Substitutions in a minibinder against a MerR-type protein

The target is a bacterial protein containing a MerR-type helix-turn-helix domain. Its sequence is: MQNNSEFSKNNMPLDPQVPMFSISVIAGILNIKVSTLRTYEKSKLLLPTRSPKNRRLYSLNDIERCKFIQYLNKTLKINLTGVKIILCLLAEIEIKPFEYLSYVNKVSEKMKFYTNYLEIQSQN

The starting design is a three-helix minibinder of 64 residues: MPMSEETIEYVHALAAAIAPNGGEEGFRALRRAAKNMTPEQRKEFLEIVDRYEAEWKARQAAKQ

A model of the two together, with the target as the first chain:
Amino acid sequence: MQNNSEFSKNNMPLDPQVPMFSISVIAGILNIKVSTLRTYEKSKLLLPTRSPKNRRLYSLNDIERCKFIQYLNKTLKINLTGVKIILCLLAEIEIKPFEYLSYVNKVSEKMKFYTNYLEIQSQN
Amino acid sequence: MPMSEETIEYVHALAAAIAPNGGEEGFRALRRAAKNMTPEQRKEFLEIVDRYEAEWKARQAAKQ
Repeated sequence: MQNNSEFSKNNMPLDPQVPMFSISVIAGILNIKVSTLRTYEKSKLLLPTRSPKNRRLYSLNDIERCKFIQYLNKTLKINLTGVKIILCLLAEIEIKPFEYLSYVNKVSEKMKFYTNYLEIQSQN
Repeated sequence: MPMSEETIEYVHALAAAIAPNGGEEGFRALRRAAKNMTPEQRKEFLEIVDRYEAEWKARQAAKQ
């Protein structure tokens, strides 16, 4: 699910902003505990919409945001404070949740190229 | 207008993720989202969802 161009262009049949899933369903989709989602909400990493009956509902965007949080926190070992800063920066430059991973991968490739350039300069 | 290949692949991945973990409630949520689709997109979407739900139901029946 790394090709997100259609979901970013506003011409997809599934609106990624529409709240769809209860907390138990999204936890199942992500294969994580409900308590983990509550921790993300308490930490302000995730802001689910409330239904008319005041139940939390999650969108496709929320699923992608959670996948990214887990990547940063569990794979890259960045603590939740650092994750929050990264999410705030991405929101500031208007990167949407379906684009988070592809954008970070693009930046990572640029940094690898720049690091190689610096190493070449230091040898001269 | 039919669903793009990218959207079809996404729907397959989402339904596959729902089947082992979200169950009946997850499939119901997907069907609710289909109400806002064009008739052509809804038909394609529901064909995929129906397939994954049928497979899930068959697995539940086999466990009985």

The site is largely hydrophobic, combining the target's loop residues F7, P13, L14, M20 and F21 with its helical residues V25, G28, I29, L60 and F98. Every structure and binding outcome here is a computational prediction, not a measurement. Each trial modifies the best design so far, called the reference. Residues belong to the binder unless assigned to the target.

1. E6D shortens a glutamate lying against the like-charged target E6. E25M replaces the hydrogen-bond partner of target S22 and S24, and L30K a leucine resting on target F21. Grafting these onto the reference is predicted to loosen its grip greatly. The binder adopts a different pose, with none of the new residues in steady contact. Losing hydrogen bonds and putting charge beside an aromatic ring could both contribute.

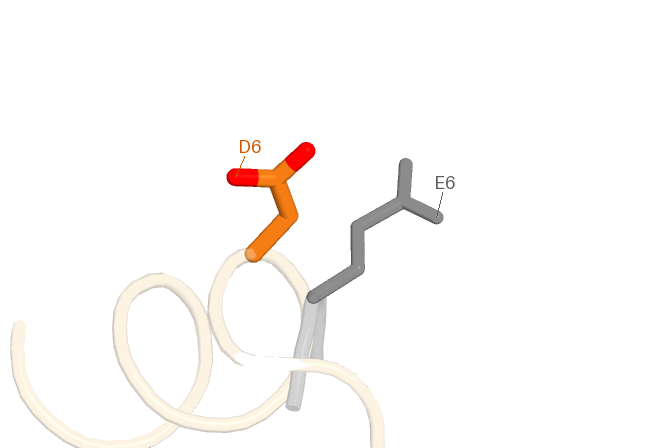
E6D with the old binder laid onto the new pose, the old side chain gray and the new one orange; target residues, blue in close-ups, are too distant to appear. Throughout, dashed lines are the polar contacts of just the one model drawn; some don't hold up in repeat predictions, and the text doesn't count them.

2. E6I removes the acid beside target E6, I18V trims a contact with target F21 and I29, and R32F replaces an arginine grazing target M20. Together they likely disfavor complex formation severely. No reliable pose emerges, so the cause is unclear, though valine may underfill the hydrophobic patch.

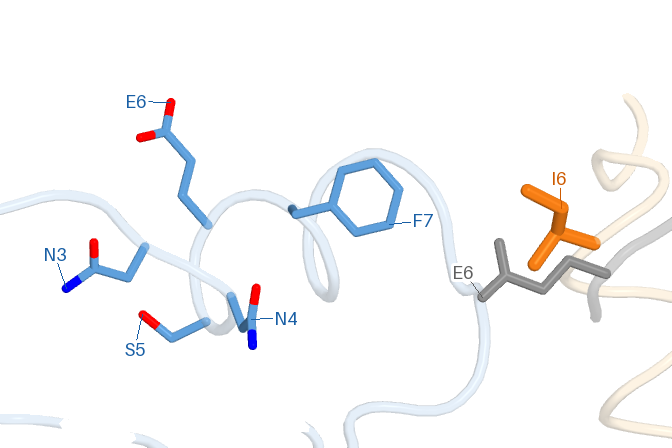
E6I beside target S5, E6 and F7.

3. S4H, N21H and E25H replace residues that hydrogen-bond, respectively, to target E6, the target G28 backbone, and target S22 and S24. Carrying them, the binder is predicted to be badly impaired relative to the reference. Its placement becomes uncertain, perhaps because histidine rings cannot reproduce the geometry of those bonds.

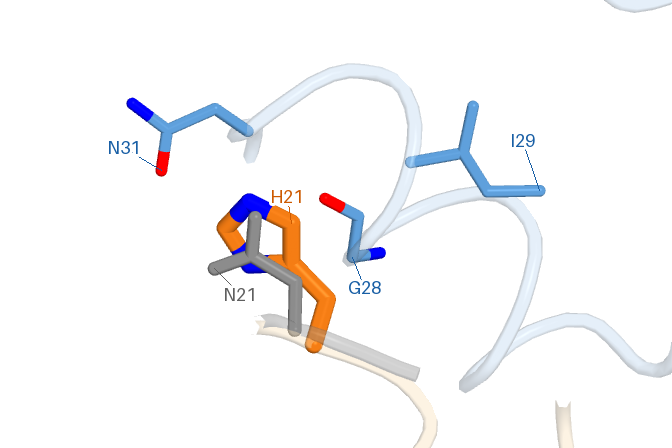
N21H, overlaid on the reference pose, near target G28, I29 and N31.

4. E6D shortens the acid facing target E6, V11I enlarges a residue just reaching target L14, and N21F replaces the amide bonded to target G28. In the prediction, the set appears to compromise binding heavily. No dependable complex forms. Phenylalanine cannot make asparagine's hydrogen bond, which may be part of the cost.

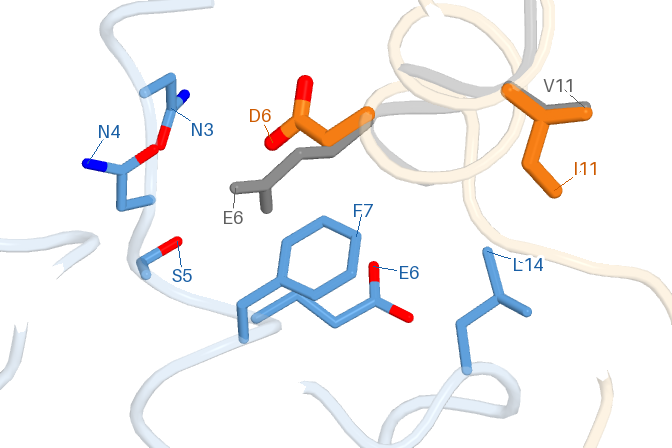
E6D and V11I, overlaid on the reference pose, with target E6, F7 and L14.

5. E6N neutralizes the acid near target E6, L30F puts a ring where leucine meets target F21, and Q41M replaces a glutamine lying on target P13. Bearing these substitutions, the binder is expected to bind far less strongly. It cannot be placed reliably; crowding at position 30 is one possible cause.

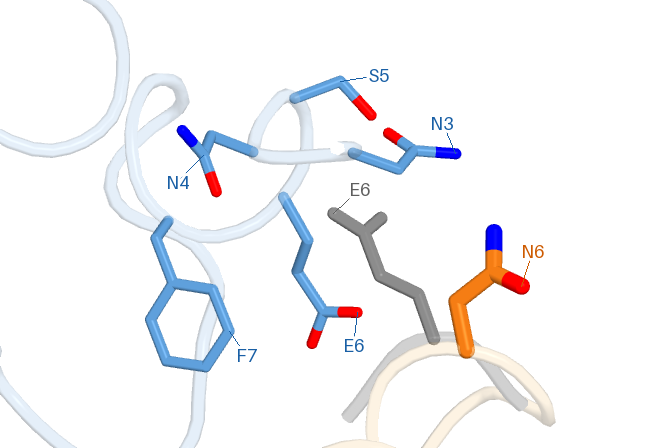
E6N, overlaid on the reference pose, beside target S5, E6 and F7.

6. T7F replaces a first-helix threonine that hydrogen-bonds to target E6 and touches target P13. A13S, R28D and R31F change residues without lasting contacts. Applied to the reference, the set favors predicted binding, and all four substitutions are carried forward. F7 nestles against target F7, M12, P13 and L14, while the other three stay off the interface. Both position 7 and S4 lose their hydrogen bonds to target E6. Burying a ring against this hydrophobic loop plausibly outweighs those losses, although T7F is not tested alone.

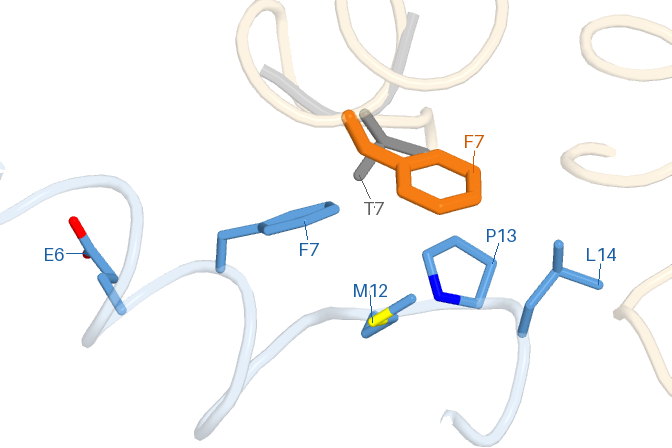
T7F among target E6, F7, M12, P13 and L14.

7. A29E, R32Q and A33F alter the second helix, where A29 sits against target F21, R32 skims target M20, and A33 rests on that same methionine. Adding them to the reference sharply weakens its modelled grip, leaving no trustworthy pose. The alanines may allow a close approach that a charge or a bulky ring prevents.

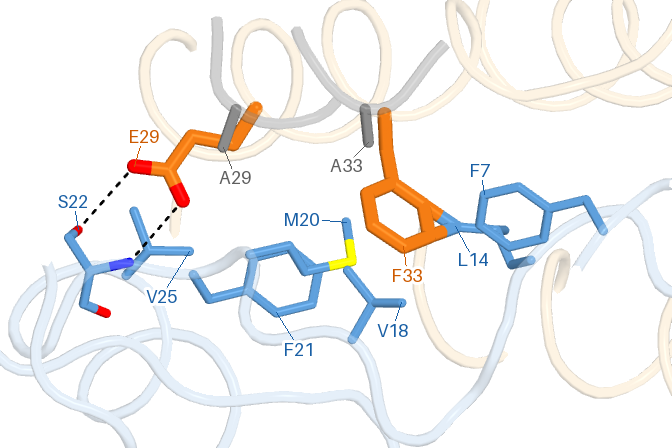
A29E and A33F with target L14, V18, M20 and F21.

8. F7Y adds a hydroxyl to the ring contacting target F7, M12, P13 and L14. I18R puts charge where isoleucine meets target F21 and I29, and E25S shortens the partner of target S22 and V25. Complex formation is predicted to be strongly disfavored. The arrangement is unresolved, but burying polar groups against hydrophobic surface is a plausible penalty.

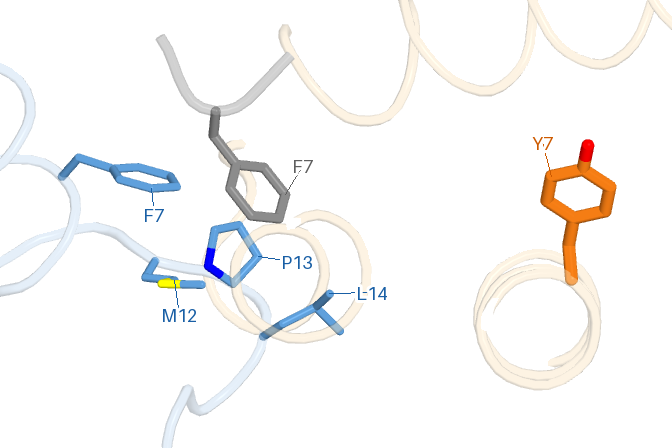
F7Y, overlaid on the reference pose, with target F7, M12, P13 and L14.

9. E6T changes a residue now without steady contact, F7W enlarges the ring on the target loop around P13, and L14K replaces a leucine against target I29. With these, the binder falls far below the reference in computed binding. No convincing pose remains. Lysine probably suits the nonpolar surface poorly, and tryptophan may be too large.

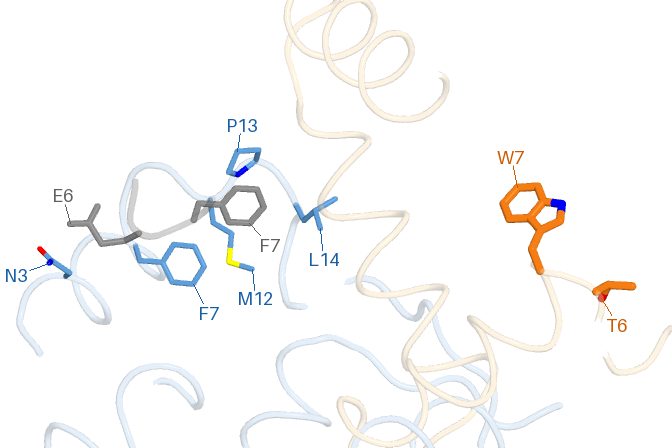
F7W and E6T, overlaid on the reference pose, near target F7, M12, P13 and L14.

10. L14Y and I18D replace hydrophobic neighbors of target I29, E25N shortens the residue bonded to target S22, and A29M enlarges the alanine on target F21. The combination appears to cost much of the predicted binding. Its contacts cannot be assigned, though an aspartate in the hydrophobic patch is a reasonable suspect.

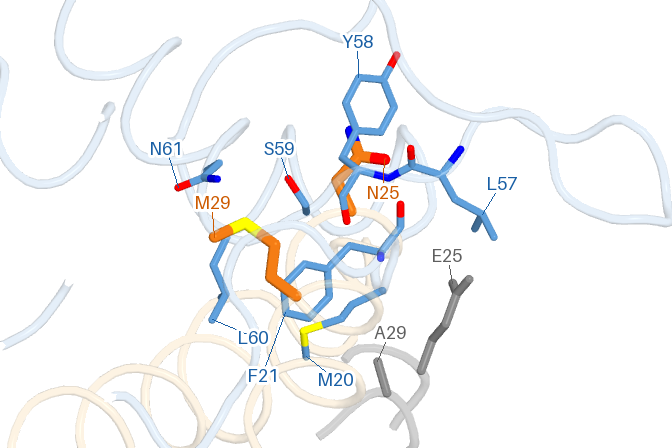
E25N and A29M, overlaid on the reference pose, with target M20, F21 and L57 through N61.

11. F7Y modifies the ring beside target P13, and Y10N removes the one spanning target F7, L60 and F98. G22A changes a glycine brushing target V25, and A34V a residue off the interface. So substituted, the binder is modelled as binding much more weakly, with no settled orientation. Asparagine probably cannot cover the surface that tyrosine does.

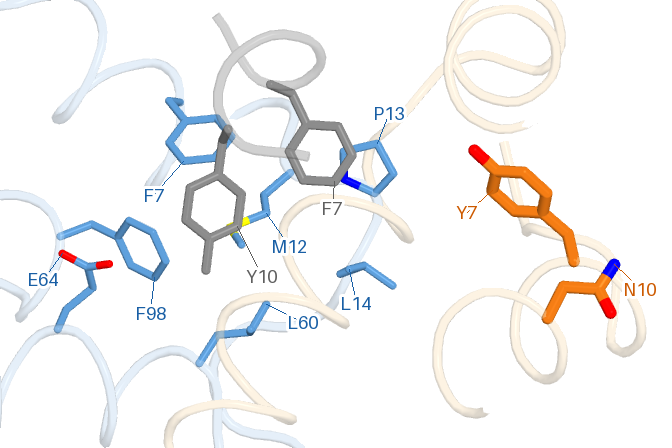
Y10N and F7Y, overlaid on the reference pose, with target F7, P13, L60 and F98.

12. L14M and I18Y change two first-helix residues touching target I29, and N21M replaces the asparagine bonded to the target G28 backbone. Introduced into the reference, they strongly disfavor predicted binding. The complex is poorly defined. Methionine cannot supply the backbone hydrogen bond, and tyrosine may fit badly in isoleucine's space.

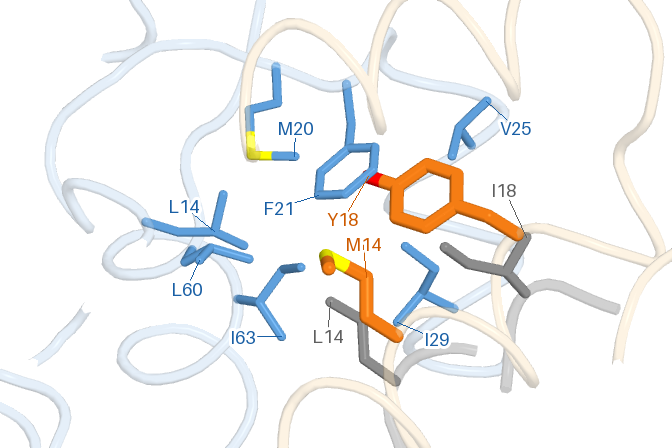
L14M and I18Y, overlaid on the reference pose, with target F21, V25, I29 and L60.

13. Y10M replaces the ring on target F7, L60 and F98, while E6W enlarges a residue lacking steady contact. A17W and G26V add bulk where alanine lightly touches target G28 and I29, and glycine target F21 and V25. Grafted onto the reference, they greatly loosen its computed grip. No credible pose results, possibly because the added bulk holds the helices away from the target.

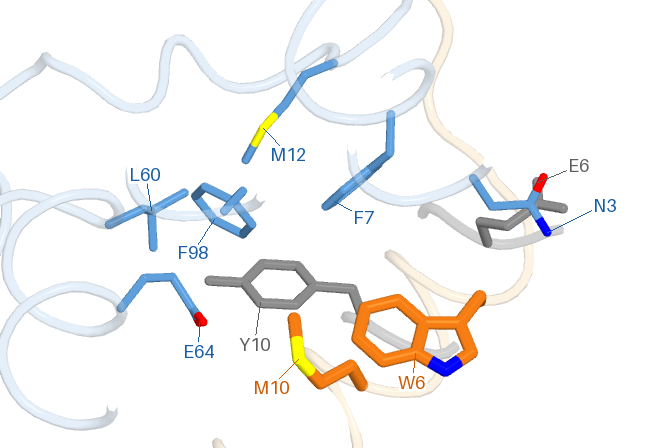
Y10M and E6W, overlaid on the reference pose, with target F7, M12, L60 and F98.

14. N36R, M37L and T38K cover the end of the second helix and the following loop. Only M37 has steady contacts, with target P13 and L14. The substitutions are predicted to favor complex formation, and all three join the reference. R36 reaches target V18, L37 keeps methionine's partners, and K38 makes no lasting contact. Nearby, A33 gains contact with target L14. Arginine's long aliphatic stem and the more compact leucine may seat this edge more snugly, but their contributions cannot be separated.

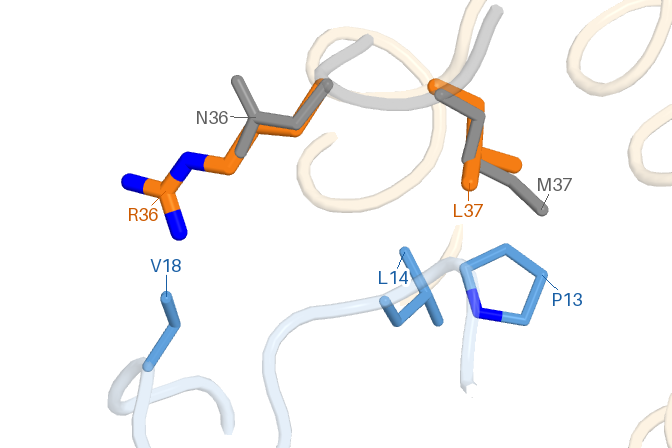
M37L and N36R with target P13, L14 and V18.

15. E25Q neutralizes a glutamate that now forms a salt bridge with target R55 besides contacting target S22 and V25. A33I enlarges the alanine on target L14 and M20, and R36H shortens the partner of target V18. Carrying these, the binder is severely impaired in modelled binding and has no clear placement. Lost charge pairing or crowding at position 33 could be responsible.

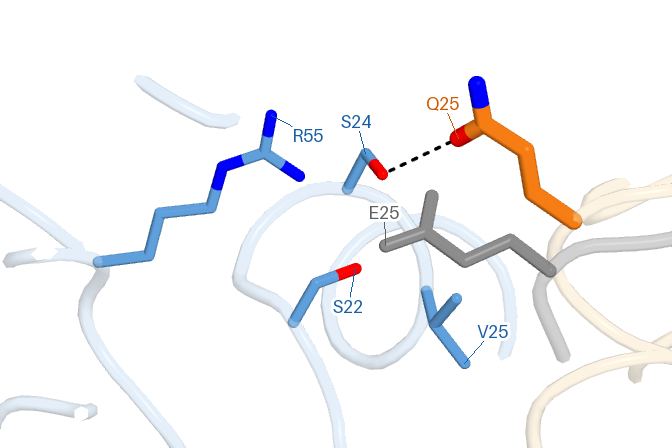
E25Q with target S22, S24, V25 and R55.

16. Y10I removes the ring touching target F7, M12, L60 and F98. G26F replaces a glycine grazing target V25, and R36V the arginine on target V18. Predicted binding appears to suffer greatly, and the pose is indeterminate. As in trial 13, losing the ring at 10 coincides with filling position 26, so either could matter.

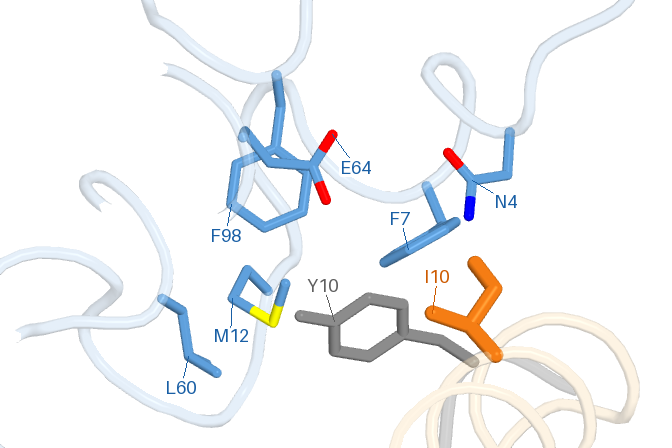
Y10I, overlaid on the reference pose, with target F7, M12, L60 and F98.

17. F7Y and Q41I alter two neighbors of target P13. N21Y replaces the amide bonded to target G28, and E25F the acid paired with target S22 and R55. Bearing them, the binder is expected to bind far more weakly. No reliable contacts can be read, but aromatic rings probably cannot preserve the polar interactions at 21 and 25.

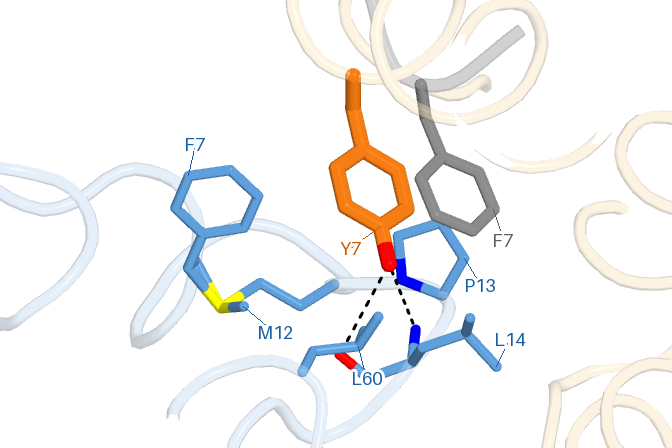
F7Y with target F7, M12, P13, L14 and L60.

18. A15S and P20K change first-helix residues without steady contacts, and G22V replaces the glycine just reaching target V25. Applied to the reference, they favor predicted binding and are kept. V22 lies against target V25 and G28, S15 and K20 remain off the interface, and Y10 loses its contact with target M12. Valine plausibly fills a gap, although removing proline could also steady the helix.

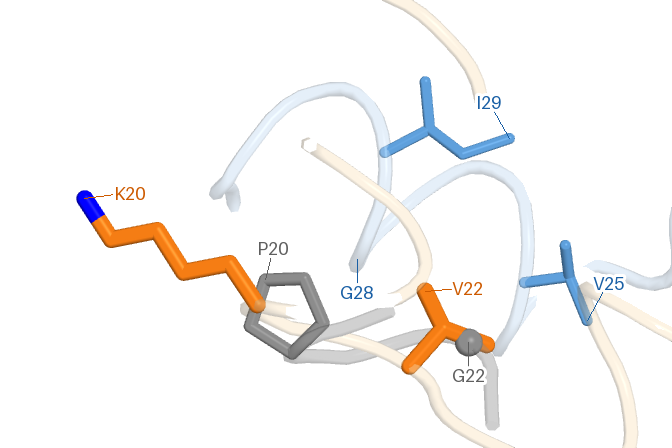
G22V and P20K with target V25, G28 and I29.

The best design is that of trial 18, which also carries the substitutions from trials 6 and 14. It has a confidently modelled interface and is predicted to bind far better than the start: MPMSEEFIEYVHSLSAAIAKNVGEEGFDALFRAAKRLKPEQRKEFLEIVDRYEAEWKARQAAKQ

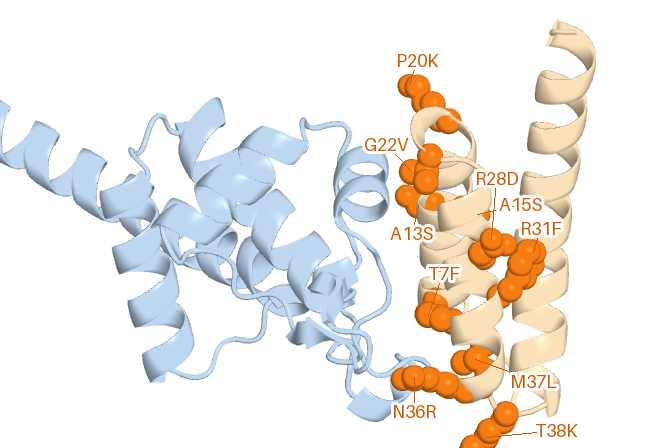
The final complex, with the target pale blue, the binder pale orange and side chains that differ from the start as orange spheres.

The predictions favor a closely fitted hydrophobic face. On the first helix, this means aromatic F7 on the target loop around P13, aromatic Y10 across target F7, L60 and F98, aliphatic L14, A17 and I18 around target I29, and a compact V22 on target V25 and G28. Further along, small A29 and A33 join L30 against target L14, M20 and F21. The long R36 reaches target V18, while L37, Q41 and F45 cover target P13 and L14.

Two hydrogen bonds persist in the favored designs: from the N21 amide to the target G28 backbone, and between the E25 carboxylate and target S22. Every variant replacing either residue is predicted to fare much worse.

The predictions also argue against charge at 14, 18, 29 or 30, bulk at 17, 26, 29 or 33, tyrosine or tryptophan at 7, and loss of the ring at 10. Because the substitutions always come in groups, each of these preferences remains an inference.